Interviewer: The target is importin subunit alpha from Mesangiospermae, with this sequence: MIWALTNIASGTSEHTKVVIDHGVVPIFVKLLASPSDDVREHVVWALGNVAGDFPKCHDLVLAQGALIPLLSQLNEHAKLSMLRNATWTLSNFCRGKPQPSFSQTKPALPDLQQLIHSNDEEVLTDACWALSYLSDGTNDKIQAVIEANVCPRLVELLK

The starting minibinder is: NEEAEEYKKLFVAYALKFIARVLEKSRKGKYDPEEIKELAELLEKMLELFENPDEEGDDEEFEELLEAFIEKFEKFIR

This is the structural model for those sequences.
Amino acid sequence: MIWALTNIASGTSEHTKVVIDHGVVPIFVKLLASPSDDVREHVVWALGNVAGDFPKCHDLVLAQGALIPLLSQLNEHAKLSMLRNATWTLSNFCRGKPQPSFSQTKPALPDLQQLIHSNDEEVLTDACWALSYLSDGTNDKIQAVIEANVCPRLVELLK
Amino acid sequence: NEEAEEYKKLFVAYALKFIARVLEKSRKGKYDPEEIKELAELLEKMLELFENPDEEGDDEEFEELLEAFIEKFEKFIR
């Protein structure tokens, strides 16, 4: 586990690819259920780096079922650092071209609707980015975002 | 009408892009009110029409405002 985190922390595309090729992403997904706050937070950060480093890397983390365990980190007991890291990682799951399958990211909409009410500027910023990525596409995707009841808060933010 | 509904959806998508970009610049201390003033004024007009959709002629005005916003917004994000 330590060498995987070291390679991700190096921040190069080649090191991230080595981590992926060694099959550590499923292990990271399992560690989102760890009882240790420190382990969960490091793994959330690591998954965000994996998802954001290459085009299509979001497909890998989503295919391994990372989304639902990630969303479970966004609870009322979470420390601010976890909320910031998890929201940032979530935005990376939604980001990029080609875009991830909307069926894979759509389950994040209820949590994003709650996150745009955050008083923390980093959480708010990354939640808005995630929603902008989800709405960047066909009218069906935009309609689903609207149906998640984000418009009242959007109106507040514009004023 | 179907075209007007599509423009309203596009408005929501671009409003999200604008909000996210402004929040990012504000957090990084790179916020310049003059750069965004014209964009914000267009959004205010569109928001007013969005919230009061029953006025005659509003659909054509909304579409024109949105097209102007998109053109200026694309320059802003460069």

Every structure and binding outcome here is predicted rather than measured.

How does the binder fare with Ala15Leu + Ala40Ser + Leu47Ala?

Designer: The calculation favors this variant over the start, making it the incumbent. On binder helix 1, Ala15 only grazes the target's Leu158, whereas Leu15 rests against both Leu154 and Leu158. On helix 2, Ala47 keeps target Val155 but gives up Leu158, which now meets binder Leu43, Glu44 and, faintly, Ser40. Nonpolar bulk may be better distributed this way, though no single swap can take the credit.

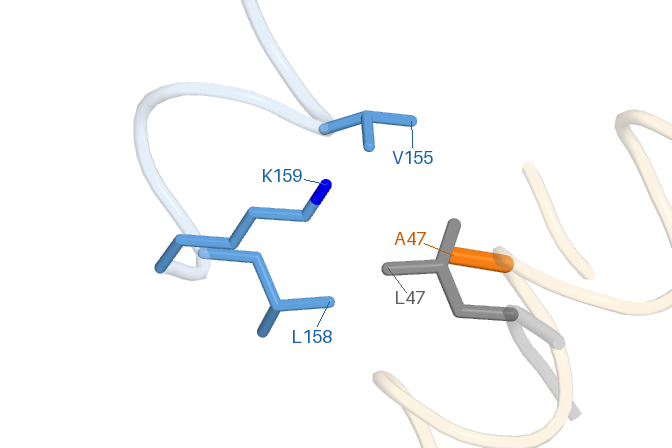
Leu47Ala near target Val155, Leu158 and Lys159, with the old side chain gray, the new one orange and target residues blue. These views use one predicted model apiece and draw its polar contacts as dashes; a bond that most other predictions lack is treated as absent in the text.

Interviewer: What about Glu6Asp + Leu15Thr + Glu44Lys?

Designer: It comes out about level, so the incumbent stays. Asp6, on helix 1, preserves the hydrogen bond to target Asn139. Thr15 loses target Leu154, and Lys44 only brushes Leu158 and Lys159. Binder Ile19 picks up target Leu158, which may offset those losses.

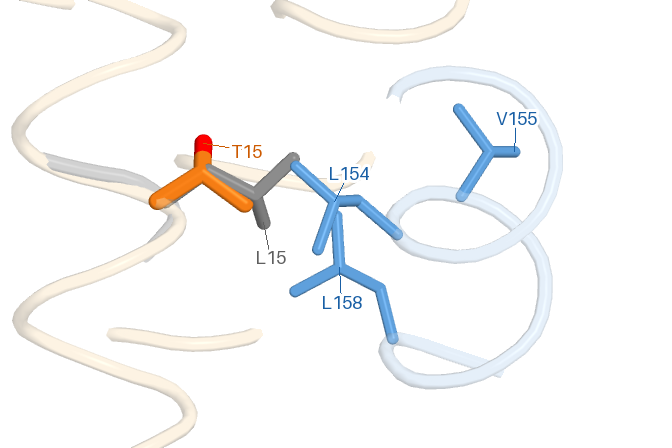
Leu15Thr beside target Leu154, Val155 and Leu158.

Interviewer: And Glu6Asp + Leu15Phe + Glu51Asn?

Designer: That variant is strongly disfavored by the calculation. It has no reliable placement on the target, so its contacts can't be read. Asp6 also appears in the level variant, which turns suspicion toward the other swaps. A rigid ring may crowd the spot where Leu15 meets target Leu154 and Leu158, but replacing Glu51, on helix 2 near target Val155, could also matter.

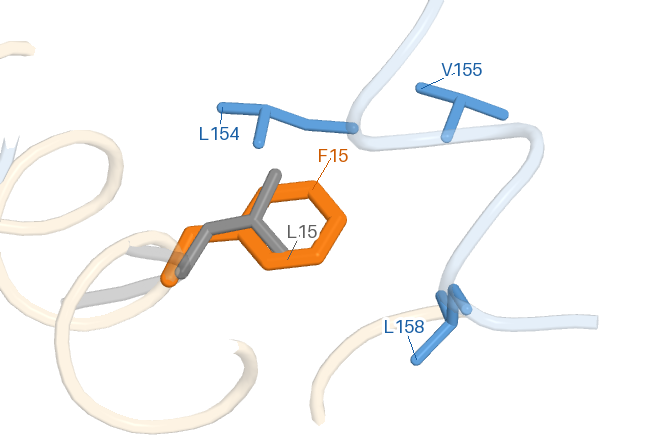
Leu15Phe beside target Leu154, Val155 and Leu158.

Interviewer: What does Phe18Tyr do by itself?

Designer: It is favored, and joins the incumbent. Either ring on helix 1 lies against target Leu158, so the contacts don't explain the gain. The added hydroxyl might suit a partly exposed position while preserving the aromatic packing.

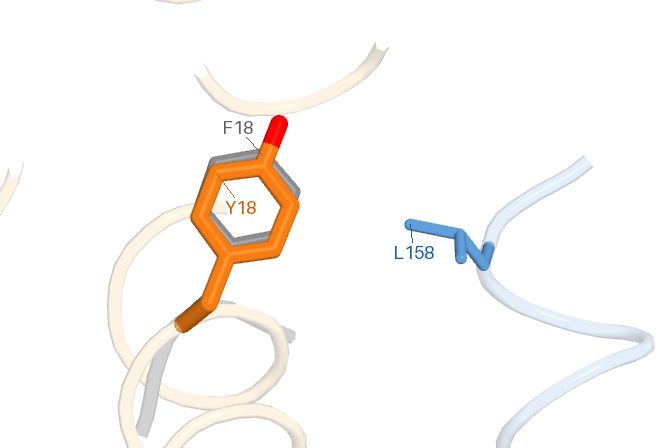
Phe18Tyr next to target Leu158.

Interviewer: How about Ile19Met + Glu24Val + Leu43Trp?

Designer: The calculation disfavors it heavily, and no dependable complex emerges. In the incumbent, Ile19 sits against target Cys128, Leu154 and Leu157, Glu24 hydrogen-bonds to target Trp129, and Leu43 meets target Leu158. Valine's side chain cannot make that bond, methionine is more flexible than isoleucine, and tryptophan is much bulkier than leucine. Any of these could be responsible.

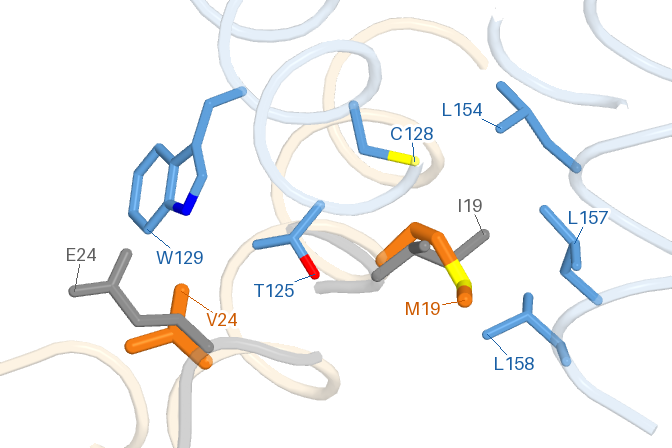
Ile19Met and Glu24Val with target Thr125, Cys128, Trp129, Leu154, Leu157 and Leu158.

Interviewer: Where does Ala13Ser + Arg27Thr land?

Designer: It is disfavored relative to the incumbent. On helix 1, Ser13 trades alanine's packing against target Ile142 for a hydrogen bond to the backbone of target Ser135. Arg27 lies along target Glu122 and Thr125, while the shorter threonine scarcely reaches Glu121 and Thr125. Losing a positive charge beside acidic residues is a plausible cost, though the swaps aren't separated.

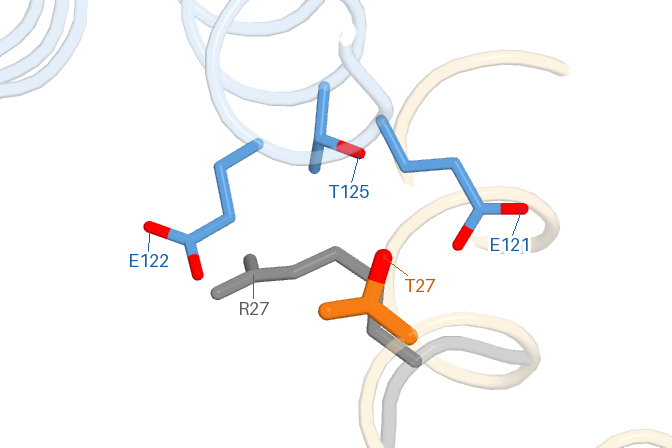
Arg27Thr near target Glu121, Glu122 and Thr125.

Interviewer: And Lys9Leu alone?

Designer: The calculation disfavors it. Lys9, on helix 1, stretches across target Asn139, Ile142 and Gln143. Leucine misses Gln143, and binder Phe50 also comes away from target Cys151. Lysine's long stem and charged tip may better match this partly polar patch.

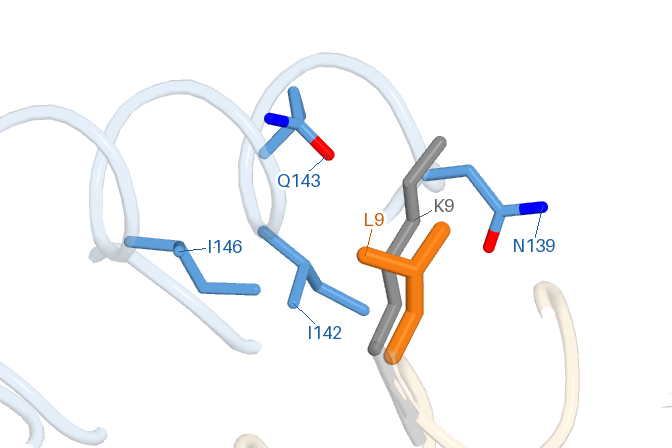
Lys9Leu with target Asn139, Ile142, Gln143 and Ile146.

Interviewer: What happens with Tyr18Met + Leu43Tyr?

Designer: This pair is sharply disfavored, and the binder's position becomes uncertain. Both original residues lean on target Leu158, from different helices. Removing a ring on one side and adding one on the other may spoil the fit around that leucine. It is also another poor result involving an aromatic residue at 43, although neither isolates that swap.

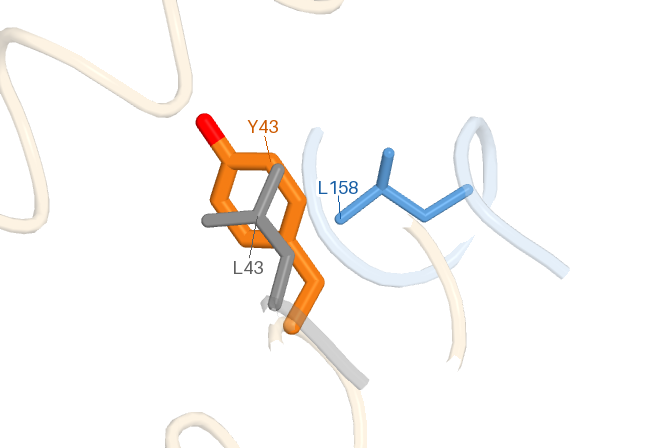
Leu43Tyr next to target Leu158.

Interviewer: Consider Val12Glu + Glu24Ala + Glu51Lys.

Designer: It is disfavored by a wide margin, with no trustworthy arrangement to inspect. Val12, on helix 1, normally covers target Ile146 and Cys151, where burying a carboxylate would probably be costly. Ala24 also removes the group that bonds to target Trp129, and Lys51 reverses a charge near target Val155, so the blame may be shared.

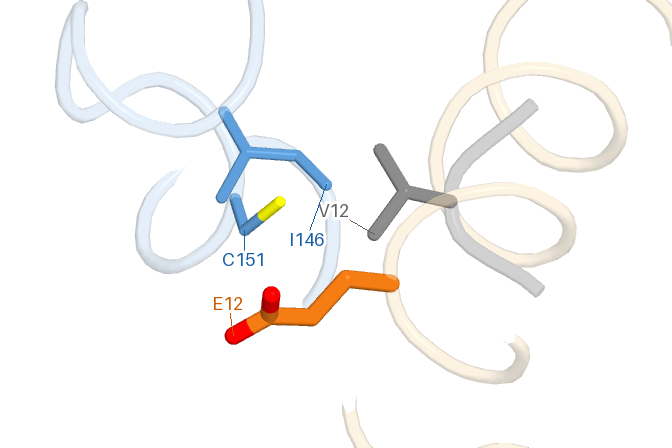
Val12Glu beside target Ile146 and Cys151.

Interviewer: What is the call on Glu6Tyr?

Designer: The calculation strongly disfavors it. In this comparison both side chains only skim target Asn139, so local contacts explain little. Far along the same helix, Leu23 loses target Cys128 and Arg27 loses target Thr125. That hints that the swap alters how the whole helix sits.

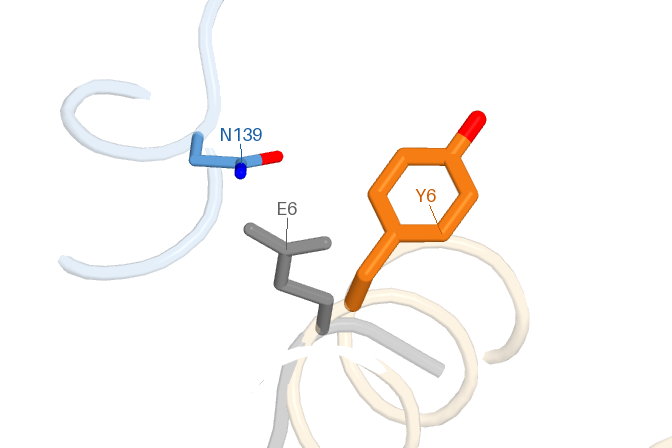
Glu6Tyr near target Asn139.

Interviewer: And Leu23Phe?

Designer: It too is heavily disfavored. Leu23, on helix 1, nestles against target Leu124, Thr125 and Cys128. Phenylalanine keeps Leu124 and Thr125 but meets Leu157 in place of Cys128. Since both side chains are nonpolar, this site appears to be selective about shape.

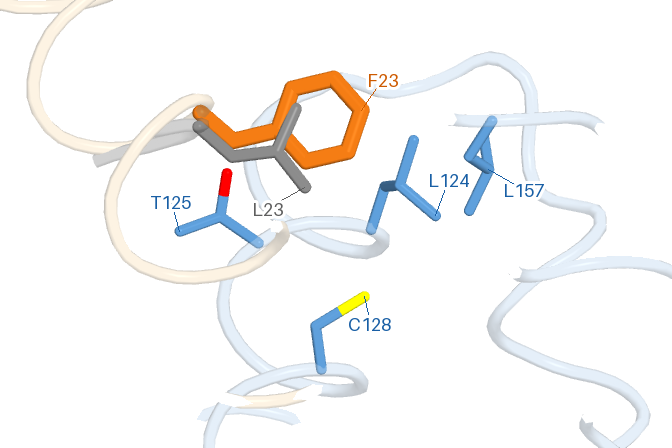
Leu23Phe among target Leu124, Thr125, Cys128 and Leu157.

Interviewer: How does Leu16Ile + Ser26Lys compare?

Designer: It is strongly favored by the calculation and becomes the incumbent. Both swaps are on helix 1. Ile16 touches target Leu131, Ser132 and Leu154 just as leucine does, and neither residue at 26 has a lasting target contact. The visible change is at binder Arg27, which gains salt bridges to target Glu122 and Asp126. Isoleucine's branching might adjust the helix's seating, or Lys26 might help through its charge near that acidic patch, but their effects can't be separated.

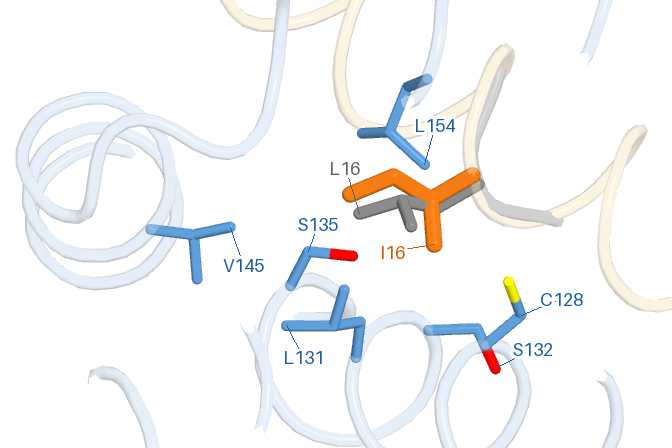
Leu16Ile with target Cys128, Leu131, Ser132, Ser135, Val145 and Leu154.

Interviewer: What of Glu2Pro + Asn52Gln + Phe62Met?

Designer: The calculation has no real preference, and the incumbent stands. These positions, in helix 1, a loop and helix 3 respectively, make no persistent contact with the target before or after. Binder Ile19 shifts from target Leu154 to Leu158 and Phe50 leaves target Cys151, with no evident net cost.

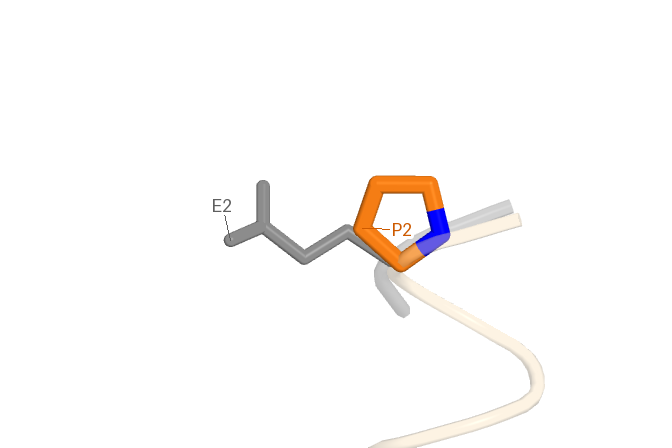
Glu2Pro, with no target residue near enough to be drawn.

Interviewer: And Arg21His + Ile36Ala + Asp54Glu?

Designer: Neither favored nor disfavored, these swaps aren't kept. His21, on helix 1, lies more fully against target Trp129 than arginine does, while binder Phe50 loses target Cys151. Position 36 in helix 2 and position 54 in a loop stay off the interface. A closer contact need not mean a better design overall.

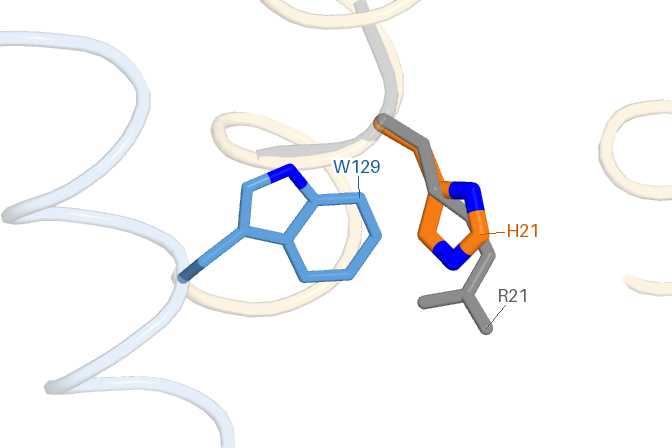
Arg21His beside target Trp129.

Interviewer: What does Lys17Met do?

Designer: It roughly ties with the incumbent, which stays. Lys17, on helix 1, forms a salt bridge with target Asp136, while methionine merely brushes target Ser132. That bridge seems dispensable here, perhaps because water competes for both charges.

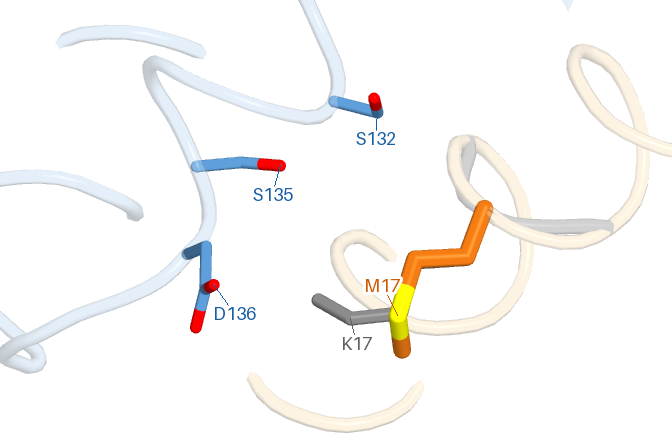
Lys17Met near target Ser132, Ser135 and Asp136.

Interviewer: How about Leu23Ile + Arg27Gln?

Designer: The calculation disfavors it severely. Like phenylalanine earlier, Ile23 exchanges target Cys128 for Leu157. Neutral Gln27 rests against target Glu121 and Glu122 but cannot replace arginine's salt bridges. Elsewhere, Ile19 loses target Cys128, Glu24 its bond to target Trp129, and Glu44 its contact with target Leu158. Both shape and charge probably contribute.

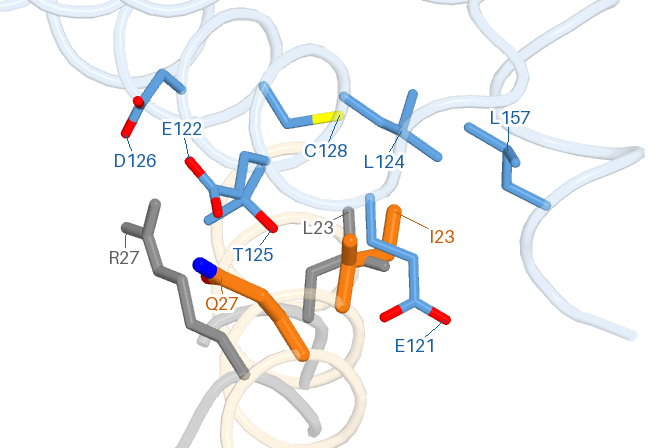
Leu23Ile and Arg27Gln with target Glu121, Glu122, Leu124, Thr125, Asp126, Cys128 and Leu157.

Interviewer: What about Lys9Leu + Glu44Leu?

Designer: The result is about even, leaving the incumbent in place. Leu9 again misses target Gln143, while Leu44 keeps target Leu158 and adds Lys159. Binder Val12 gains target Ile142, and Ile19 gains target Leu158. This packing may compensate for Lys9Leu, but the incumbent has changed since that swap appeared alone, so a rescue by Leu44 is uncertain.

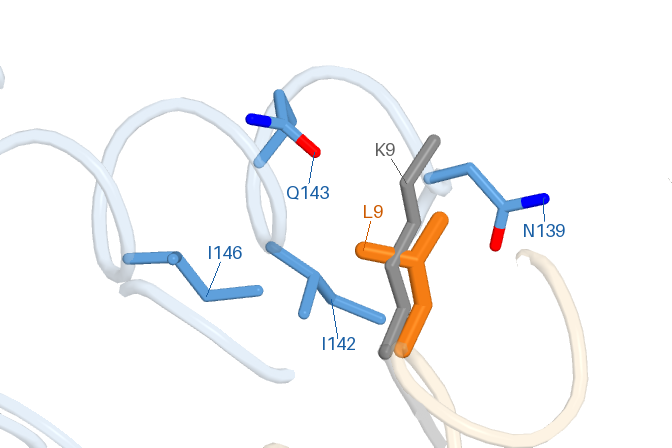
Lys9Leu beside target Asn139, Ile142, Gln143 and Ile146.

Interviewer: And Glu6Asp + Ile16Thr + Arg21Lys?

Designer: That variant is disfavored by the calculation. Asp6 still bonds to target Asn139 and Lys21 settles against target Trp129, but Thr16 loses target Leu154. Also gone are the links from Ala13, Lys17 and Glu24 to target Ile142, Asp136 and Trp129: packing, a salt bridge and a hydrogen bond, respectively. A smaller, more polar residue at 16 is the likeliest cause, though it isn't isolated.

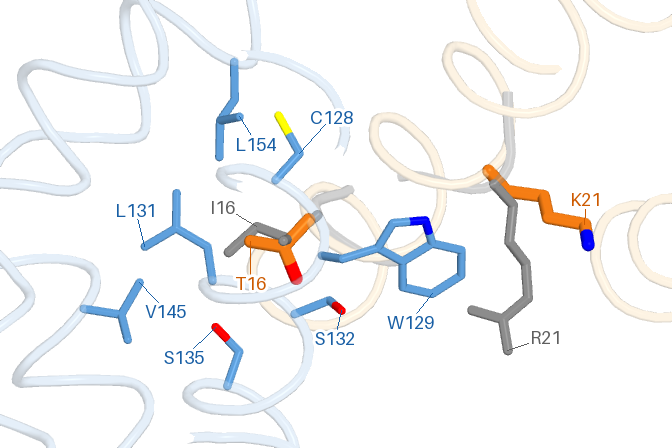
Ile16Thr and Arg21Lys with target residues including Trp129, Leu131, Ser132 and Leu154.

Interviewer: Which design is best overall?

Designer: The one carrying Ala15Leu + Leu16Ile + Phe18Tyr + Ser26Lys + Ala40Ser + Leu47Ala. It is strongly favored over the start, and its interface is predicted with confidence.

Its sequence is: NEEAEEYKKLFVAYLIKYIARVLEKKRKGKYDPEEIKELSELLEKMAELFENPDEEGDDEEFEELLEAFIEKFEKFIR

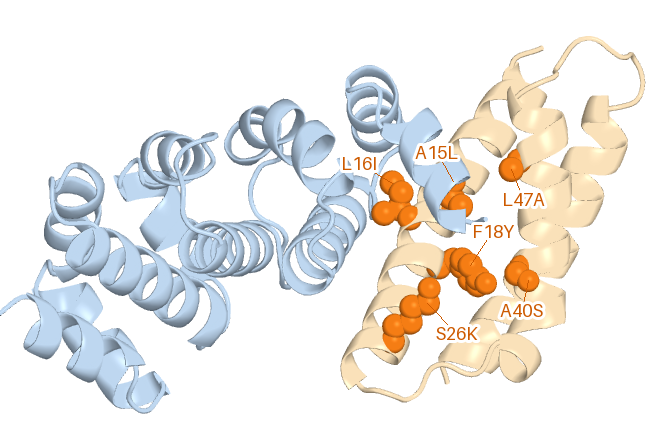
The whole final complex, with the target pale blue, the binder pale orange and side chains that differ from the start as orange spheres.

Interviewer: So what does this target want from a binder?

Designer: The predictions favor a helix with a closely fitted nonpolar face. Binder Val12 and Ala13 cover target Ile146, Cys151 and Ile142. Ile16, Ile19 and Ala20 cover the region around target Cys128, Trp129, Leu131 and Leu154. Position 23 does best with leucine, which reaches target Cys128 where phenylalanine and isoleucine do not. Around target Val155 and Leu158, the favored arrangement is Leu15 and Tyr18 from helix 1, with Leu43, Glu44 and a small Ala47 from helix 2.

Polar contacts frame that face. The predictions favor arginine at 27 facing target Glu122 and Asp126, and an acidic residue at 6 near target Asn139. Lysine is the safer choice at 9, and glutamate at 24 beside target Trp129, although 24 never changes alone. The salt bridge from Lys17 appears optional, and position 21 seems to allow some variety.

The clearest things to avoid are tyrosine at 6 and phenylalanine at 23, each strongly disfavored by itself. With less certainty, because they come with other swaps, the predictions also argue against aromatic rings at 15 or 43, a negative charge at 12, threonine at 16 and a neutral residue at 27.